The target is a four-helix bundle protein from Salinimicrobium marinum, or possibly one domain of it. Its binding site is a mostly helical surface, where aliphatic and aromatic side chains lie among charged and polar ones.

Target sequence: MSDWSSTIKRRQVHNFQNLKIWQKAMDIAEQTYLTSSEFPKQEKYGLTDQIRRSAVSVPSHIAEGAVRNTDGEFRNFFGIASGSSKELLSQMILSHRLNMISKDKI

Starting minibinder, 91 residues: MSELERRLSELVEELEEAAEDEENSEEVRFLMSQLSIVAKIYELINELLDEAAEKGSPEERKEFKKQAREVYKLIEKVLEVLREELEEIAQ

Backbone model:
């Protein structure tokens, strides 16, 4: 009886944690949309669009993993979140490099 | 606590102080917005690592730590870029 109750409590903790993780991913997506409106105008071929897609990918895949509700899904979920985060960070670095090149033209 | 967390906090303080100079405040606020994204990614990865420590096999936990370290390295590079941009604004 207490072992079954402990199992239920552990699942409730993971579901609550998934909600917090999903909310943080949504905050990243929202902040990215707001910030990307101010990215350099020379970025004309979709770096802004790619940054926005990377940011949205995180909460979308977290929600999908939570629905599947298996322990194996957490591994996949971590991989997607970390991969999308690396992509977004790399795209931010590229944005600065392109802006620095444009500054030299003045 | 961690060296990366300390560097994040220091850059937040430097940007907030620089934002008080209205001459460059729009550019500084843009850097602050970018740093906010970076800080949120840092927090997300930390929470995912905590979850993985409870659920993963030793091999899975090792892989998750490797992936997190790759994200942290990119965060450090973004912090360096944002600091360089701030120093250029201050000139």
């Amino acid at each position: 009886m207490s072992d079954w109750s402990s199992t239920i409590k552990r699942r409730q903790v993971h579901n609550f944690q998934n909600l917090k993780i999903w909310q943080k991913a949504m905050d990243i997506a929202e902040q990215t949309y707001l910030t990307s409106s101010e990215f350099p105008k020379q970025e004309k071929y979709g770096l802004t669009d790619q940054i926005r897609r990377s940011a949205v990918s995180v909460p979308s895949h977290i929600a999908e993993g939570a629905v599947r509700n298996t322990d194996g899904e957490f591994r996949n979920f971590f991989g997607i979140a970390s991969g999308s985060s690396k992509e977004l960070l790399s795209q931010m670095i590229l944005s600065h490099r392109l802006n620095m090149i444009s500054k030299d033209k003045i | 606590m961690s060296e990366l967390e300390r560097r994040l906090s220091e850059l937040v303080e430097e940007l907030e102080e620089a934002a008080e100079d209205e001459e460059n405040s729009e550019e500084v606020r843009f850097l602050m917005s970018q740093l906010s994204i970076v800080a949120k990614i840092y927090e997300l990865i930390n929470e995912l690592l905590d979850e993985a420590a409870e659920k993963g096999s030793p091999e899975e936990r090792k892989e998750f730590k490797k992936q997190a370290r790759e994200v942290y390295k990119l965060i450090e590079k973004v912090l360096e870029v944002l600091r360089e941009e701030l120093e250029e604004i201050a000139q």

All structures and binding effects described here were computed, and none was measured.

The starting binder engaged the site with helices 2 and 3. Along helix 2, F30, I37, I41, L44 and L48 formed a hydrophobic stripe that ran from the target's F39, past I28 and L88, to I21 and F78. Helix 3 laid L74, I75 and V78 against the target's L89, and salt bridges tied the binder to the target's K24, R75 and K86.

## Trial 1: K40F/V71Y

The predicted effect of K40F/V71Y on the starting design was strongly negative. On helix 2, F40 lay against the target's D27, I28 and Q31, as the lysine had. On helix 3, Y71 kept the valine's packing and added hydrogen bonds to the target backbone at S82 and G83. These contacts do not explain the loss, although removing a positive charge beside D27 may have mattered.

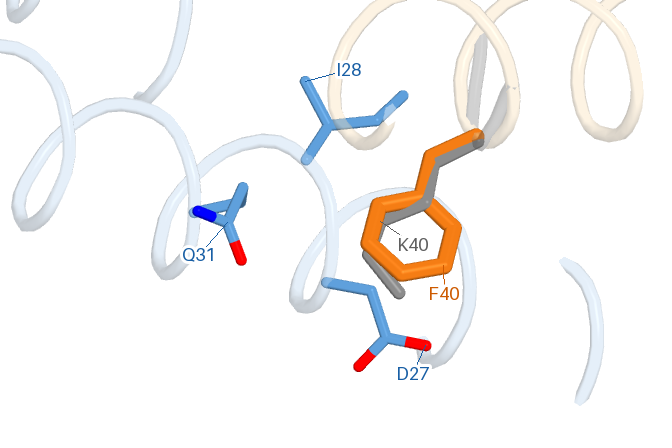
K40F with the target's D27, I28 and Q31, the old side chain in gray, the new one in orange and target residues in blue. Only one of the repeated predictions is pictured each time, with dashes for its possible hydrogen bonds; the text follows the consensus of the predictions, so the two can differ.

## Trial 2: Q34R/E70L/L74M

Q34R/E70L/L74M was predicted to impair binding severely. In the starting design, Q34 hydrogen-bonded to the target's H96, E70 paired with its K86, and L74 rested on its K86 and L89. The variant could not be placed reliably on the target, so its contacts are unknown. Leucine cannot form a salt bridge, but any of the three mutations could have contributed.

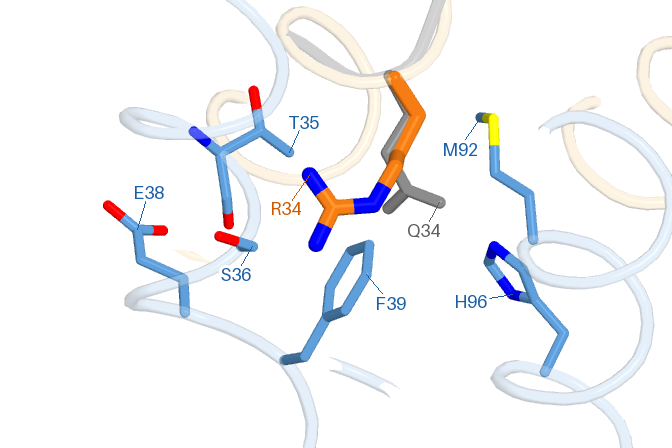
Q34R, with the variant laid onto the earlier design's pose, near the target's F39, M92 and H96.

## Trial 3: F64Y/V81L

With F64Y/V81L, predicted binding was essentially unchanged. Both helix 3 side chains grew and reached further: Y64 added the target's F74 to R75 and F78, and L81 added the target's I93 to H96. Meanwhile the binder's V78 came off the target's L89. Gains and losses may have cancelled, and the starting design remained the best design so far.

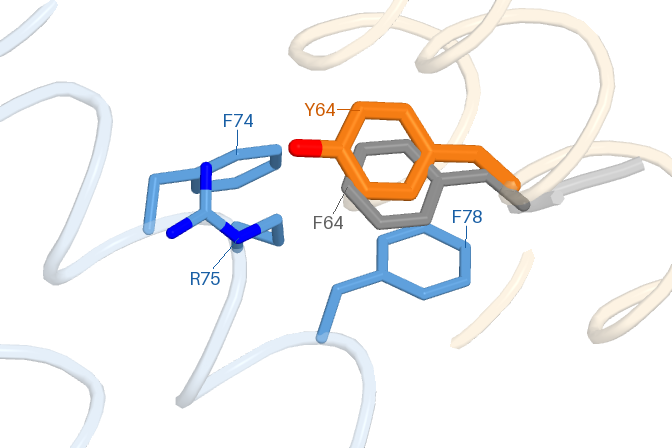
F64Y beside the target's F74, R75 and F78.

## Trial 4: L44V/L82K

L44V/L82K brought a large predicted loss. On helix 2, the shorter V44 left the target's I28 for K24 and A25. On helix 3, L82 had only grazed the target's H96, whereas K82 hydrogen-bonded to the backbone of its M92; the binder's Q34 also lost its bond to H96. Valine's short reach and modest helix propensity could be responsible, as could a charge placed against methionine.

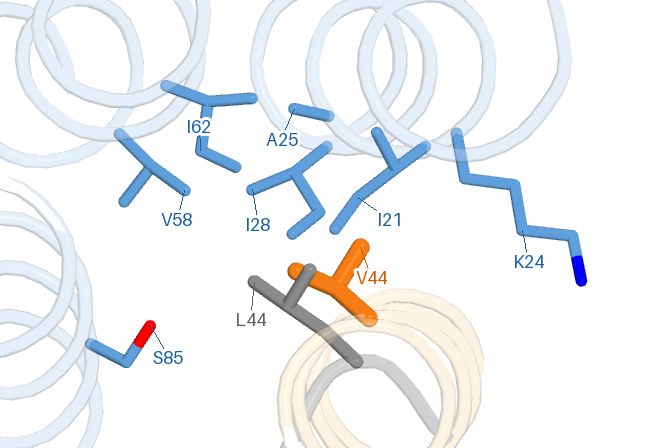
L44V among target residues including K24, A25 and I28.

## Trial 5: L44H/L49A/L74A

L44H/L49A/L74A was predicted to diminish binding sharply, and no dependable model of the complex emerged. L44 had covered the target's I28 and L74 its K86 and L89, while L49 had no consistent partner on the target. Giving up three leucines at once probably removed hydrophobic surface needed for the interface, for the binder's own fold, or for both.

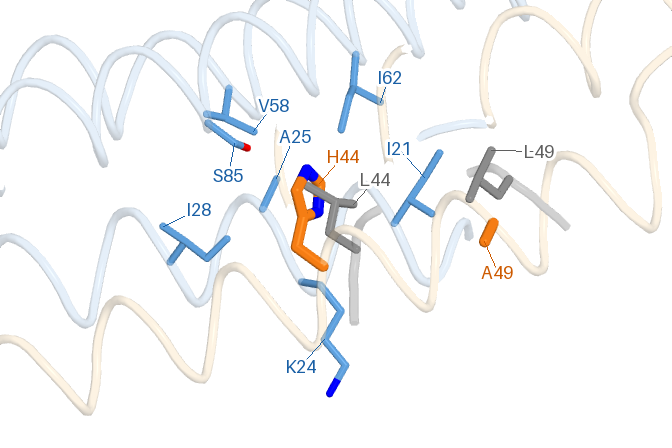
L44H and L49A, shown with the target's I21, K24, A25 and I28.

## Trial 6: E43D/K55Y/F64Y

E43D/K55Y/F64Y was predicted to improve binding. On helix 2, D43 preserved the salt bridge to the target's K24, and nearby E47 gained one to its K20. Loop residue 55, which had brushed the target's H14, found no lasting contact as tyrosine. Y64 again extended to the target's F74, a plausible aromatic match, but F64Y had brought no net gain alongside V81L, so it cannot take the credit alone. All three mutations were carried forward.

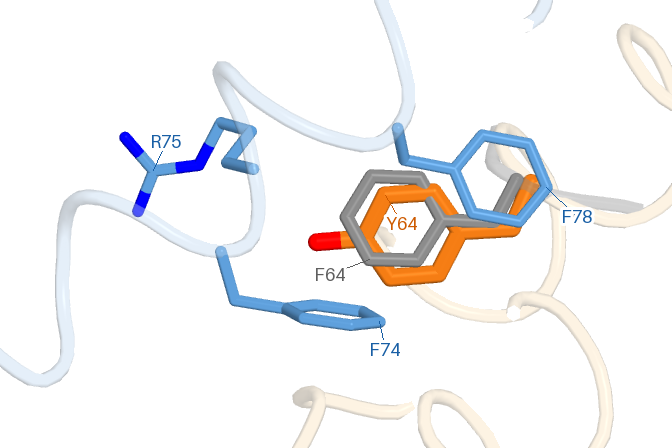
F64Y with F74, R75 and F78 of the target.

## Trial 7: E47K/E60N

Against the new best design so far, the predicted effect of E47K/E60N was negative. On helix 2, K47 hydrogen-bonded to the target's Q17 but put a positive charge beside its K20, the glutamate's former partner. On helix 3, N60 gave up the salt bridge to the target's R75. Both mutations removed acids facing basic residues, so poorer charge complementarity is the likely cause.

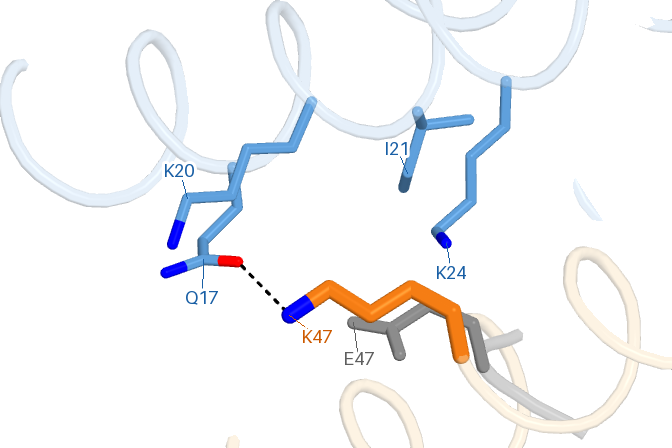
E47K near the target's Q17, K20, I21 and K24.

## Trial 8: I45P/E84S

I45P/E84S gave a predicted loss. I45 had touched the target's S82, a contact the proline did not keep, while position 84 on helix 3 had no regular target contact in either form. The salt bridge from the binder's E47 to the target's K20 also disappeared. Proline lacks the backbone NH that a helix relies on, so it may have distorted helix 2.

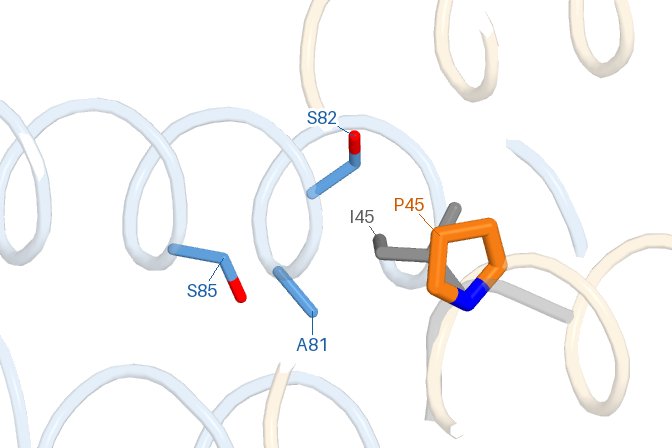
I45P alongside the target's A81, S82 and S85.

## Trial 9: Q34L/K77V

For Q34L/K77V, the predicted effect was strongly negative. Position 34 on helix 2 moved from the target's F39, its partner in the best design so far, to T35 and I101. On helix 3, V77 settled against the target's I93, which the lysine had scarcely reached. The hydrogen bond from the binder's S33 to T35 was lost, as was the salt bridge made by its E47. The added hydrophobic contact apparently did not compensate.

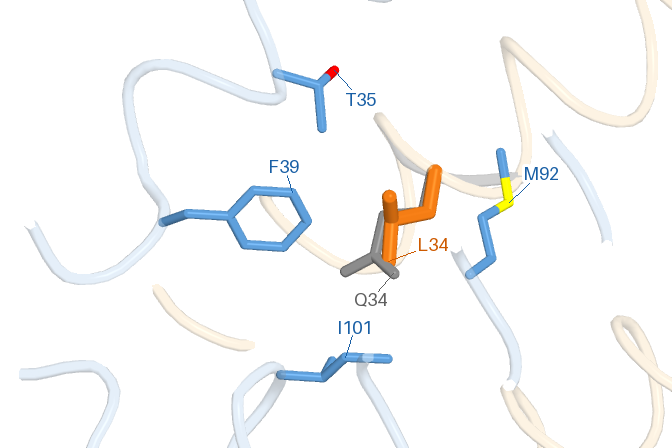
Q34L with the target's T35, F39, M92 and I101.

## Trial 10: F30D/Q34N

F30D/Q34N, both on helix 2, was predicted to impair binding greatly. The F30 ring had spread over the target's T35, E38, F39 and P40, and aspartate held on to none of them. The shorter N34 only skimmed the target's T35 and M92. This end of the interface probably suffered from lost packing, perhaps compounded by an acid near the target's E38.

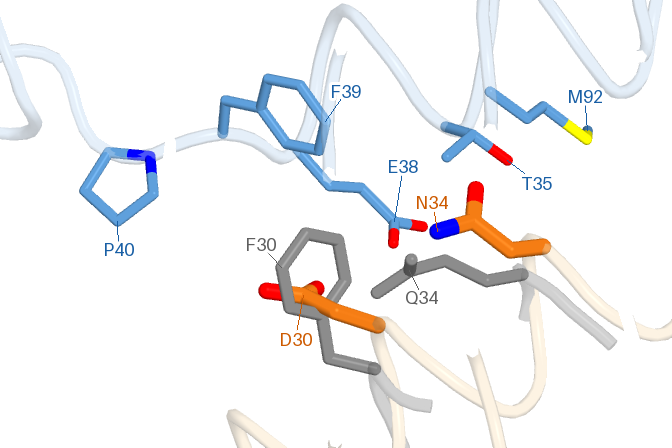
F30D and Q34N with the target's T35, E38, F39, P40 and M92.

## Trial 11: L74E/V81Q

The helix 3 pair L74E/V81Q was predicted to diminish binding. E74 exchanged packing against the target's K86 and L89 for a salt bridge with its R97, while Q81 stayed on the target's H96. The binder shifted, and helix 2 lost contacts with the target's D27, Q31 and T32. The new ion pair seems to have been worth less than the original fit.

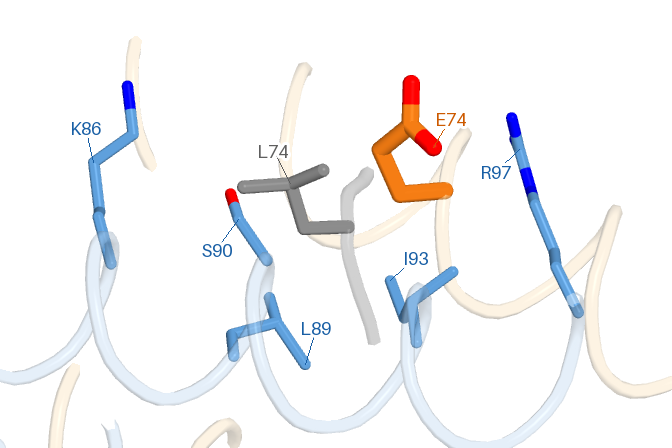
L74E among target residues including K86, L89 and R97.

## Trial 12: K40P/E70A

K40P/E70A led to a large predicted loss. P40 retained the target's I28 but not D27 or Q31, and A70 could not replace the glutamate's salt bridge to the target's K86. Each helix thus lost a charge that complemented the target, and a proline within helix 2 may have added backbone strain.

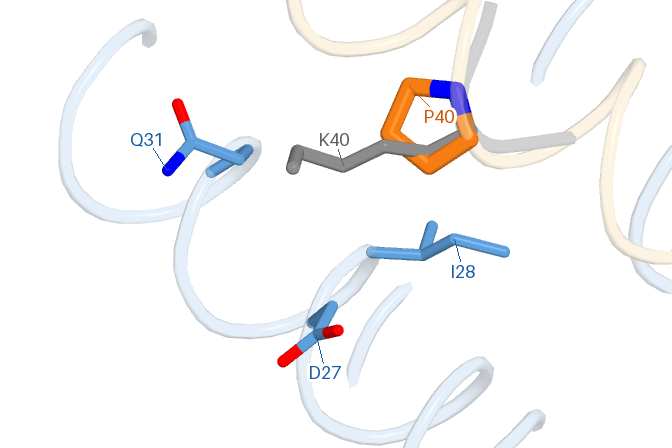
K40P next to the target's D27, I28 and Q31.

## Trial 13: L48A/L74V/I75A

The predicted effect of L48A/L74V/I75A was about neutral, and the mutations were not kept. On helix 2, A48 held the target's F78 but lost I21 and F74. On helix 3, V74 kept only the target's L89, which A75 hardly reached. Elsewhere the binder's L44 picked up the target's I21 and A25, so the smaller side chains may have allowed some compensating repacking.

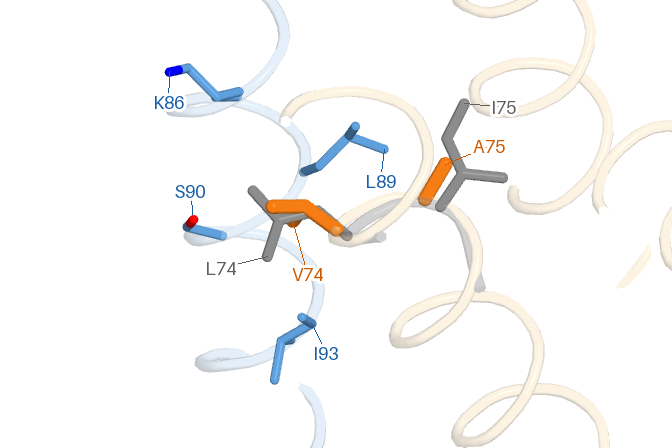
L74V and I75A with the target's K86, L89, S90 and I93.

## Trial 14: S36A/I41K/E70D

S36A/I41K/E70D was predicted to diminish binding drastically, leaving no trustworthy bound arrangement to inspect. Beforehand, S36 had touched the target's Q31, E70 had paired with its K86, and I41 had sat among its I28, L88 and L89. Burying a lysine in that hydrophobic cluster is the likeliest problem, though the two milder mutations were not tested separately.

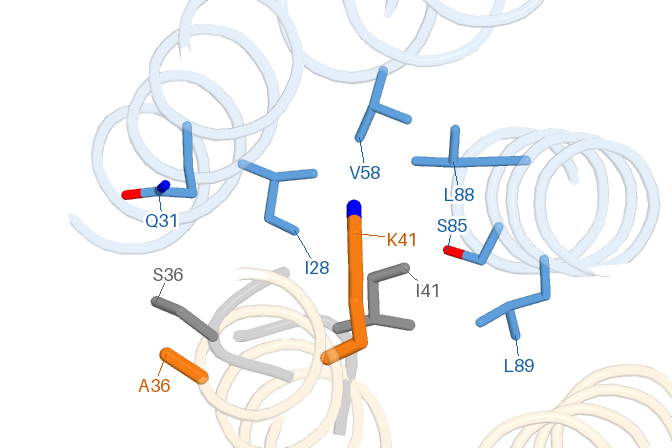
I41K and S36A, with the variant laid onto the earlier design's pose, near the target's I28, Q31, L88 and L89.

## Trial 15: K40A/L48G/K77R

With K40A/L48G/K77R came a large predicted loss. A40 kept only the target's I28, and G48 all but lost the patch formed by the target's I21, F74 and F78. R77 gained packing against the target's I93, but the binder's F30 and S33 both lost contacts with its T35. Two truncations, one to flexible glycine, plausibly loosened helix 2 along its length.

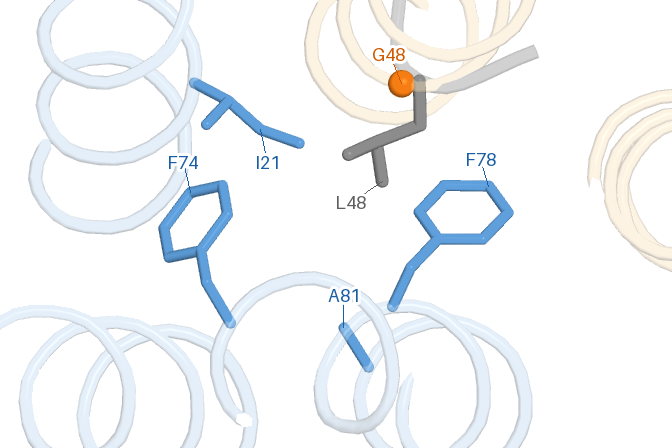
L48G with the target's I21, F74, F78 and A81.

## Trial 16: L44F/I75A

L44F/I75A was predicted to boost binding, and both mutations were kept. Where L44 had rested on the target's I28 alone, F44 also reached I21, K24, A25, V58 and A81. A75 still touched the target's L89. The ring appears to fill a hydrophobic recess where the target's small alanines leave room. That would fit the losses seen with valine and the more polar histidine here, but L44F was never tried alone, and I75A may have helped the helices settle.

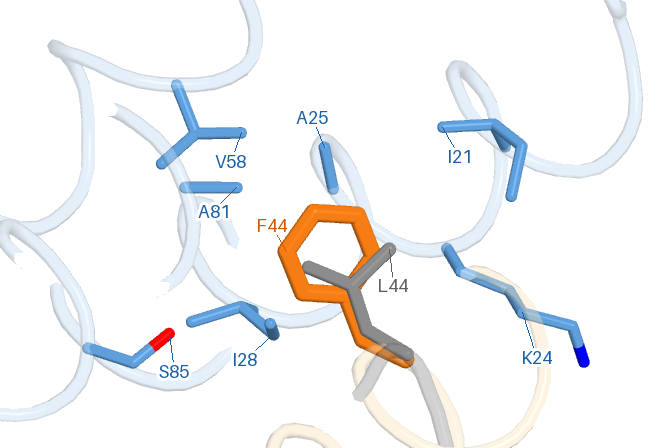
L44F among the target's I21, K24, A25, I28, V58 and A81.

## The final design

The best design overall carried E43D/L44F/K55Y/F64Y/I75A, from trials 6 and 16.

Final sequence: MSELERRLSELVEELEEAAEDEENSEEVRFLMSQLSIVAKIYDFINELLDEAAEYGSPEERKEYKKQAREVYKLAEKVLEVLREELEEIAQ

It showed a large predicted gain over the start, with a confidently modelled interface. In this complex the binder's Y55 had found partners, lying against the target's F74 and hydrogen-bonding to the backbone of its R68.

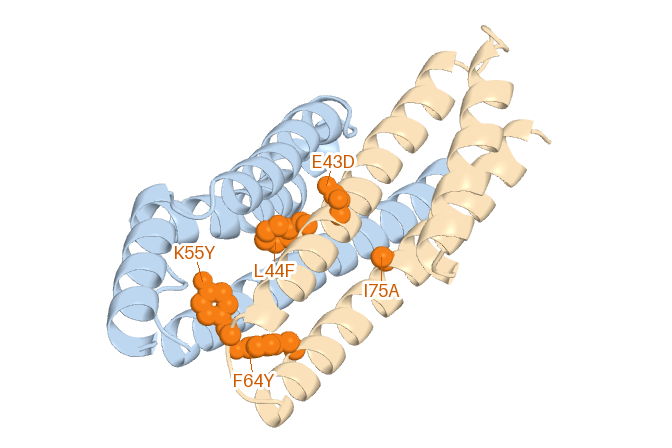
The final complex, with the target in pale blue, the binder in pale orange and the side chains that differ from the start as orange spheres.

## What this target wants

The predictions favor a continuous hydrophobic stripe on binder helix 2: phenylalanine at 30 against the target's F39, isoleucines at 37 and 41 around its L88, and phenylalanine at 44 reaching toward its A25, V58 and A81. On helix 3, they favor an aromatic at 64 by the target's F74 and F78, and nonpolar residues at 74 and 78 over its L89. Size seemed less critical at binder positions 48, 74 and 75, which tolerated smaller nonpolar side chains together.

Around this core, the favored designs matched the target's charges, with acids at 43, 47 and 70 facing its K24, K20 and K86, and lysine at 40 beside its D27. They also kept glutamine at 34. Because mutations always came in groups, these individual preferences are inferences. Taken together, the predictions argue against charges at hydrophobic positions 30, 41 and 74, a positive charge at 47, and proline or glycine within helix 2.